# A minibinder against a Pyrodictiaceae thioredoxin domain

The site on this thioredoxin domain-containing protein from Pyrodictiaceae posed a problem of mixed chemistry. A strand, a glycine-containing loop and a helix placed nonpolar side chains among charged groups and exposed backbone, so a binder had to cover the greasy patches while accommodating their polar neighbors.

Target sequence: MPFKPSTIQEFENMLKKKRVVLALYYREGERHSTYIRELAESLKLNIEPSIPILLVDVSRLEEVRDKYGVTSVPRLQLFLDGNVVWEQLGVLGTISADKEAIRFGIRESLRKQGYTLKDLGIRVYF

Starting binder, 64 residues: SLREKYERLKRFVEEVSPEAARILRLVEEDPSKTLEDLVEYAIIILRNYGRYDDPELRRRYGLD

Modelled complex:
């Protein structure tokens, strides 16, 4: 199961441990909450441990919601060195489609920052 | 109509790239998806490619 931080401190500590981190935001009981958890479990096989996945219930972590501008859920954010470099507003609701979109988002957002995954020593398996 | 809006969005996605079109096709092939879903998902794809908010492209595809 992907990591579910209990506090903003735990969330931000994870952003310091790895250069690239993917956060998935949901609100328990809303549309797509079950899908987001399923997507996160499936993505573990593709990107962890190199890119940790943080699973965030915004109703429980309001400080994270507010600090990182999560004005709607579901939402994905990719962090590079603690800064948001890519986000997806919403989900495609089909695991294979969301994985293709995430693969593109990871590669292109890092490229725009001047990096390849190889430059960062990251290996992913899509 | 919603179908007309979707067909415009689909043409827009197809013009962006073969990869974007492939992602949309994966969603279309999912039988659980409604037309409302497809409209929403096409917009998500276009935003991921940085194209949805371009005023010229929105006008070209009749999305204003």
């Amino acid at each position: 199961m992907p990591f579910k931080p209990s506090t903003i401190q735990e969330f931000e500590n994870m952003l310091k441990k790895k250069r690239v981190v993917l956060a998935l935001y949901y609100r328990e009981g809303e549309r797509h909450s079950t899908y987001i958890r399923e997507l996160a479990e499936s993505l573990k096989l593709n990107i962890e441990p190199s890119i940790p996945i943080l699973l965030v219930d915004v109703s429980r972590l309001e400080e994270v919601r507010d600090k990182y501008g999560v004005t709607s859920v579901p939402r994905l954010q990719l962090f590079l060195d603690g800064n948001v470099v890519w986000e997806q507003l919403g989900v495609l609701g089909t695991i294979s489609a969301d994985k293709e979109a995430i693969r593109f988002g990871i590669r292109e957002s890092l490229r725009k920052q001047g990096y390849t995954l190889k430059d960062l020593g990251i290996r992913v398996y899509f | 109509s919603l179908r007309e809006k979707y067909e415009r969005l689909k043409r827009f996605v197809e013009e962006v790239s073969p990869e974007a079109a492939r992602i949309l096709r994966l969603v279309e092939e999912d039988p659980s998806k409604t037309l409302e879903d497809l409209v929403e998902y096409a917009i998500i794809i276009l935003r991921n490619y940085g194209r949805y908010d371009d005023p010229e492209l929105r006008r070209r595809y009749g999305l204003d």

Binding was never measured, and every structure and outcome described here was predicted by computation. A script chose the mutations and applied them to the working design, meaning the best binder so far.

## The target's loop and facing helix

The first design carried Ile44→Asn, in the binder's third helix, where isoleucine lay against target Gln88, Gly90 and Leu92. When it was modeled, the complex was greatly destabilized. No reliable binding arrangement emerged, plausibly because a polar amide was a poor cover for the target's leucine.

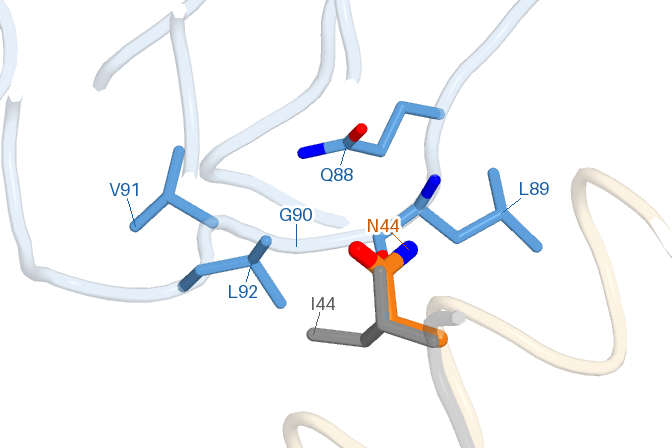
Ile44→Asn, overlaid on the earlier pose near target Gln88 to Leu92, with the old side chain gray, the new one orange and target residues blue. In every panel, a dashed line is a polar contact in that particular model; some don't hold up in repeat predictions, and the text doesn't count them.

Glu19→Tyr/Leu26→Ala changed the second helix, where Glu19 touched target Phe104 near Glu100, and Leu26 covered target Ser96, Ala97 and Glu100. Affinity was estimated to be far lower than the working design's. The binder could not be placed with confidence; lost leucine packing may have contributed, but neither mutation was tested alone.

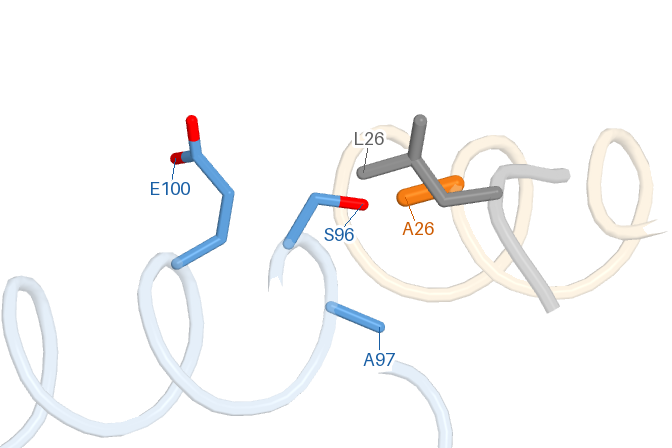
Leu26→Ala beside target Ser96, Ala97 and Glu100.

Tyr49→Leu replaced a third-helix ring that rested on target Phe104. Set against the working design, the variant was far inferior in predicted binding. Its position was uncertain, and leucine perhaps lacked the reach or flat surface to pair with phenylalanine.

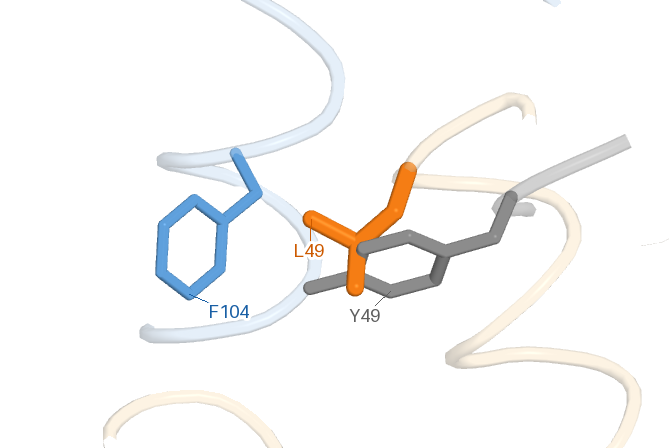
Tyr49→Leu beside target Phe104.

Arg22→Lys/Leu26→Ala altered the second helix's salt bridge to target Glu100 and its packing against Ser96, Ala97 and Glu100. With both introduced, predicted affinity fell sharply, leaving no dependable pose. Suspicion fell on the recurring alanine, although lysine could also have weakened the bridge.

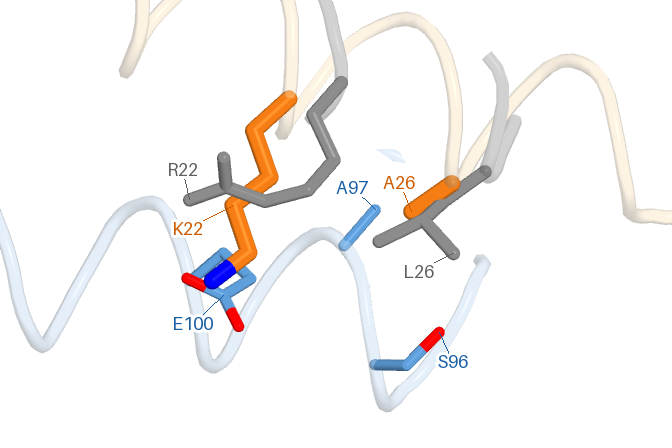
Arg22→Lys/Leu26→Ala beside target Ser96, Ala97 and Glu100.

Glu40→Leu/Ile45→Leu changed two third-helix residues, the first paired with target Arg31 and the second touching target Leu92. In computed binding, the advantage went to the working design. Leu45 still reached that leucine, whereas Leu40 found no steady partner, suggesting that the missing salt bridge was the cost.

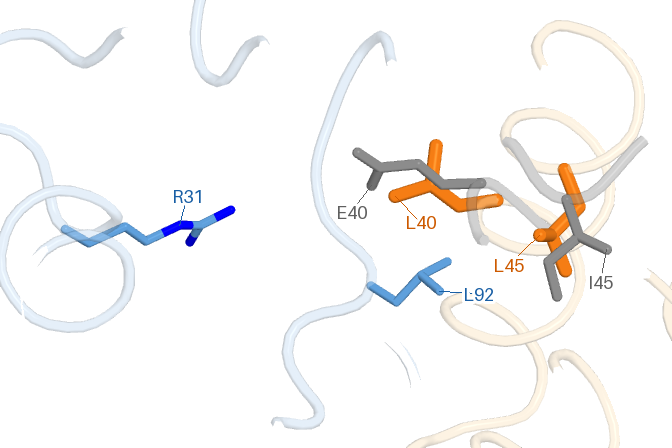
Glu40→Leu/Ile45→Leu beside target Arg31 and Leu92.

Tyr41→Trp enlarged a third-helix ring lying on target Val91 and Leu92. The modeled complex was strongly destabilized. No trustworthy placement remained to inspect, but the indole may have been too bulky for this loop.

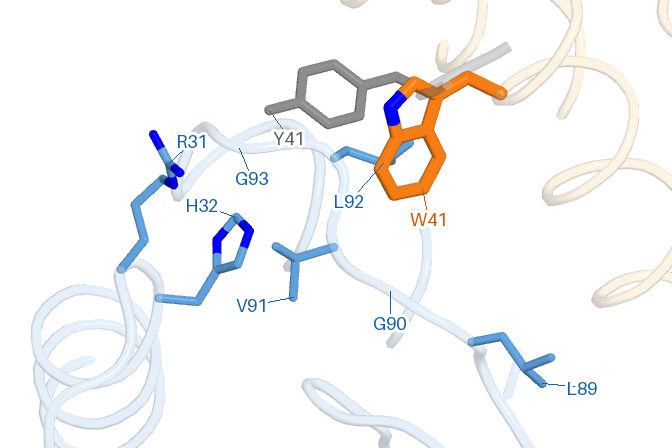
Tyr41→Trp beside target Arg31, His32 and Leu89 to Gly93.

## Around target Glu100 and Ala101

Glu19→Thr, still on the starting sequence, replaced the acid that touched target Phe104 and sat near target Glu100. Estimated affinity was far higher, and this became the working design. Thr19 kept the Phe104 contact, although binder Tyr49 lost its own. Relief of repulsion between the acids was a likely reason. Tyrosine had also removed the charge, but was bulkier and had come with Leu26→Ala.

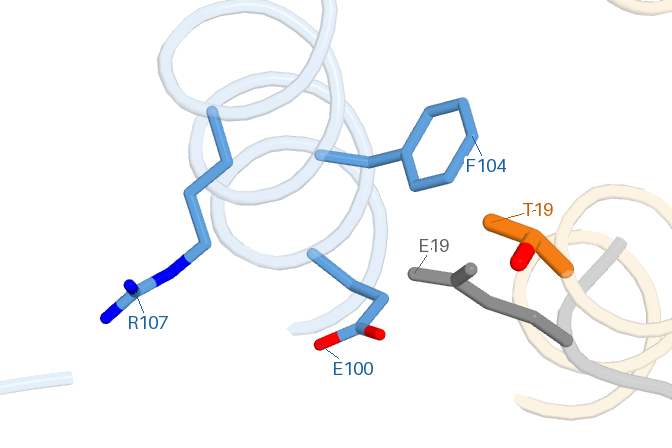
Glu19→Thr beside target Glu100, Phe104 and Arg107.

Ile23→Tyr changed a second-helix residue nestled against target Glu100 and Ala101. Compared with the new working design, predicted binding was far inferior. No convincing pose was found, possibly because the ring needed more room than the facing helices allowed.

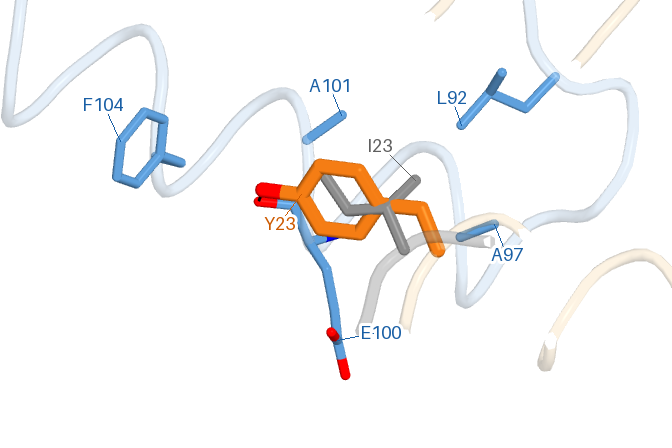
Ile23→Tyr among target Leu92, Ala97, Glu100, Ala101 and Phe104.

Ile23→Arg put a positive charge at that same contact with target Glu100 and Ala101. With it introduced, computed affinity fell steeply. Arginine lay against target Leu92 and Ala101 without bridging to Glu100, probably leaving its charge poorly compensated in nonpolar surroundings.

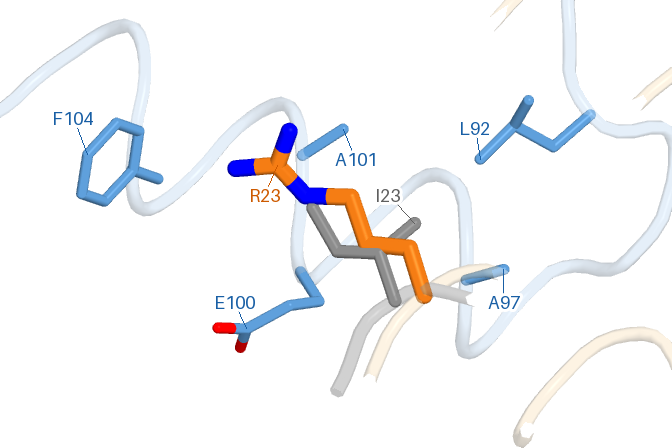
Ile23→Arg among target Leu92, Ala97, Glu100, Ala101 and Phe104.

Arg22→Asp/Ile23→Met reversed the charge paired with target Glu100 and lengthened the side chain touching Glu100 and Ala101. The binding prediction favored the working design by a wide margin. The binder shifted, and neither new residue held a steady contact. Binder Thr19, Leu26 and Asp30 also lost packing against target Phe104, Glu100 and Thr94, respectively. Charge repulsion was a plausible cause, though methionine's share was unresolved.

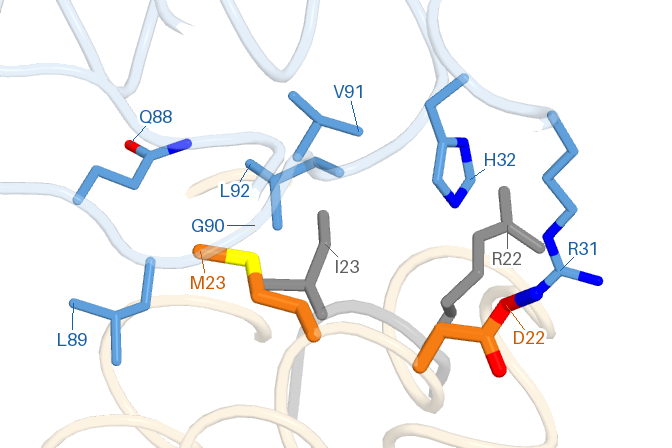
Arg22→Asp/Ile23→Met, with the old binder overlaid on the new pose, near target Arg31, His32 and Gln88 to Leu92.

## Along the target's strand and its flanks

Asp30→Asn/Ile44→Leu combined a binder loop position, which touched and hydrogen-bonded to target Thr94, with a third-helix position that by then touched only target Leu92. When the pair was modeled, the complex was stabilized, and both mutations entered the working design. Asn30 preserved the Thr94 contacts, while Leu44 spread across target Leu89, Gly90, Val91 and Leu92. Binder Leu26 regained target Ser96, and binder Lys33 lost its hydrogen bond to Thr94. Leucine's different branching may have fitted the surface better, but its contribution was not isolated.

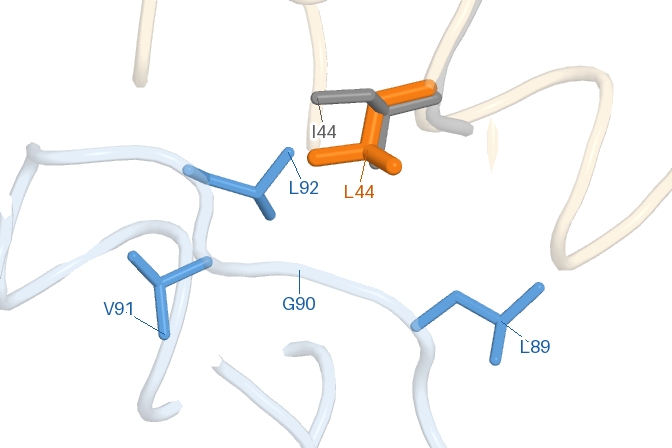
Ile44→Leu beside target Leu89, Gly90, Val91 and Leu92.

Glu40→Leu/Tyr49→Leu removed the acid paired with target Arg31 and the ring that was again touching target Phe104. Affinity was estimated to be far below the updated working design's. The binder had no well-defined placement, consistent with the earlier designs containing either mutation.

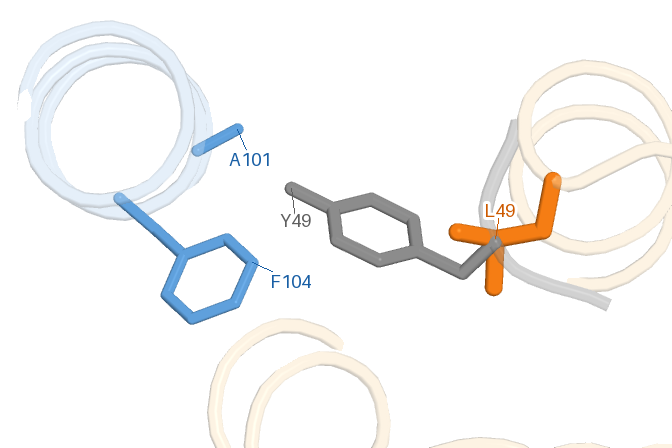
Tyr49→Leu, overlaid on the earlier pose, beside target Ala101 and Phe104.

Asp37→Glu/Asn48→Gln lengthened two third-helix residues. Asp37 only grazed target Arg31, whereas Asn48 lay against target Gln88 and Leu89 and hydrogen-bonded to the Leu89 backbone. Set against the working design, the variant was far inferior in modeled binding. Glu37 had no lasting contact, Gln48 merely brushed target Trp86, Glu87, Gln88 and Lys112, and binder Leu44 lost target Val91. The longer amide may have been unable to align with the backbone.

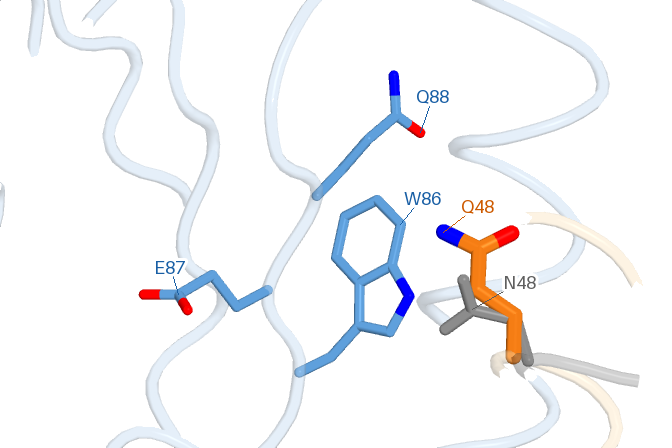
Asn48→Gln, with the old binder overlaid on the new pose, beside target Trp86, Glu87 and Gln88.

Asn48→Gln was next made alone, at the same contact with target Gln88 and Leu89. Predicted affinity fell sharply, and no credible pose emerged. One extra methylene was thus enough, supporting the inference that the backbone hydrogen bond depended on side-chain length.

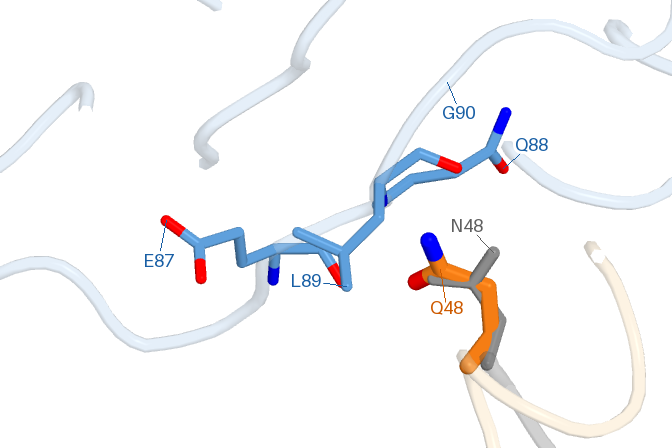
Asn48→Gln, overlaid on the earlier pose, beside target Glu87 to Gly90.

Lys33→Phe/Asn48→Gln changed that strand contact together with a binder loop lysine that touched target Gly93 and hydrogen-bonded to its backbone. The working design held a large advantage in predicted binding. The variant's placement was unresolved. Phenylalanine's side chain could not donate the hydrogen bond, but the glutamine alone might have explained the result.

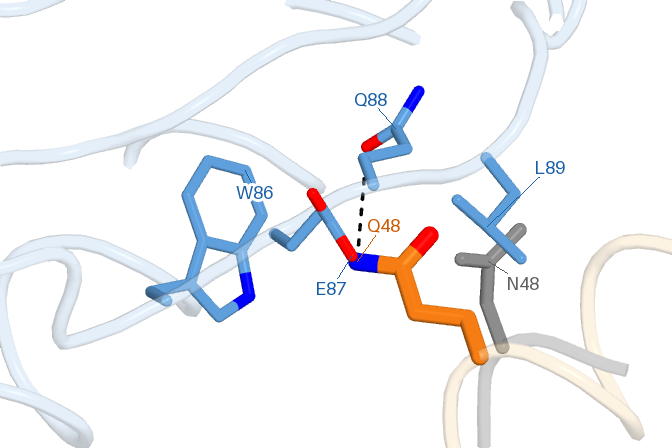
Asn48→Gln beside target Trp86, Glu87, Gln88 and Leu89.

Ile23→Met/Asn48→Ile altered the packing against target Glu100 and Ala101 and the amide bonded to the target's Leu89 backbone. When modeled, the complex was greatly destabilized. Met23 kept both neighbors, and Ile48 touched target Gln88 and Phe104 without the hydrogen bond. Binder Thr19, Leu26 and Asn30 lost packing against target Phe104, Glu100 and Thr94, respectively. Nonpolar contact may have been a poor substitute for that bond, though either mutation could have loosened the fit.

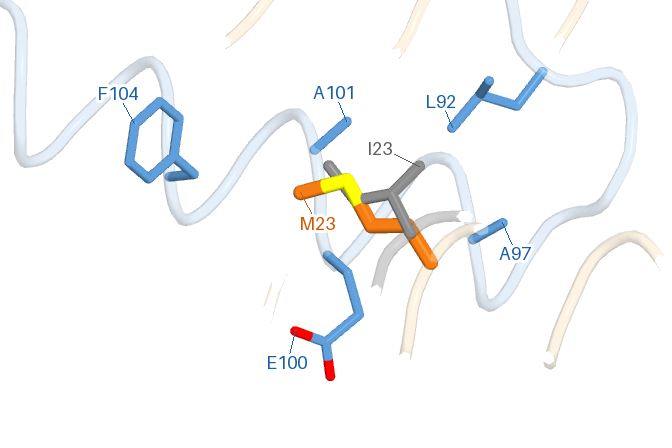
Ile23→Met among target Leu92, Ala97, Glu100, Ala101 and Phe104.

## The whole interface

The best design carried Glu19→Thr/Asp30→Asn/Ile44→Leu. Its interface was modeled with confidence, and its predicted binding was far better than the starting binder's.

Final sequence: SLREKYERLKRFVEEVSPTAARILRLVEENPSKTLEDLVEYAILILRNYGRYDDPELRRRYGLD

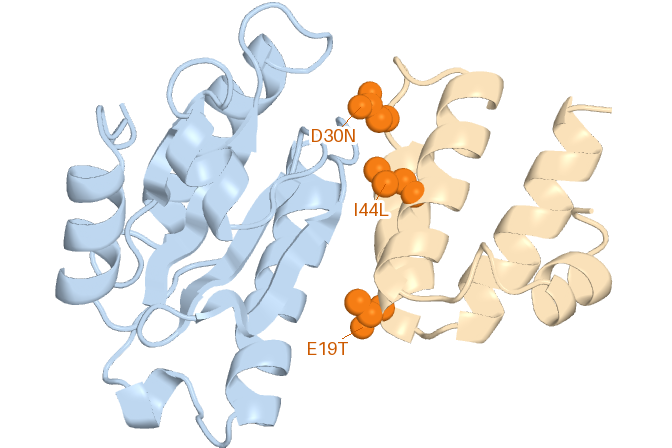
The final complex, with the target pale blue, the binder pale orange and the side chains of Glu19→Thr/Asp30→Asn/Ile44→Leu as orange spheres.

Along the target's helix, the predictions favored a small, neutral binder Thr19 against Phe104, Arg22 paired with target Glu100, and aliphatic Ile23 and Leu26 over the target's alanines. Binder Tyr41, Leu44 and Ile45 formed a nonpolar cluster around target Leu92, while aromatic Tyr49 met target Phe104. Polar contacts bordered this packing: the short amide of binder Asn48 reached the target's Leu89 backbone, Lys33 its Gly93 backbone, Asn30 its Thr94, and acidic Glu40 its Arg31.

The predictions disfavored an acid near target Glu100, as well as tyrosine or arginine at binder position 23, tryptophan at 41, asparagine at 44, a longer amide at 48 and leucine at 49. Trimming binder Leu26 or giving up either salt bridge also looked costly, although that evidence came only from paired mutations.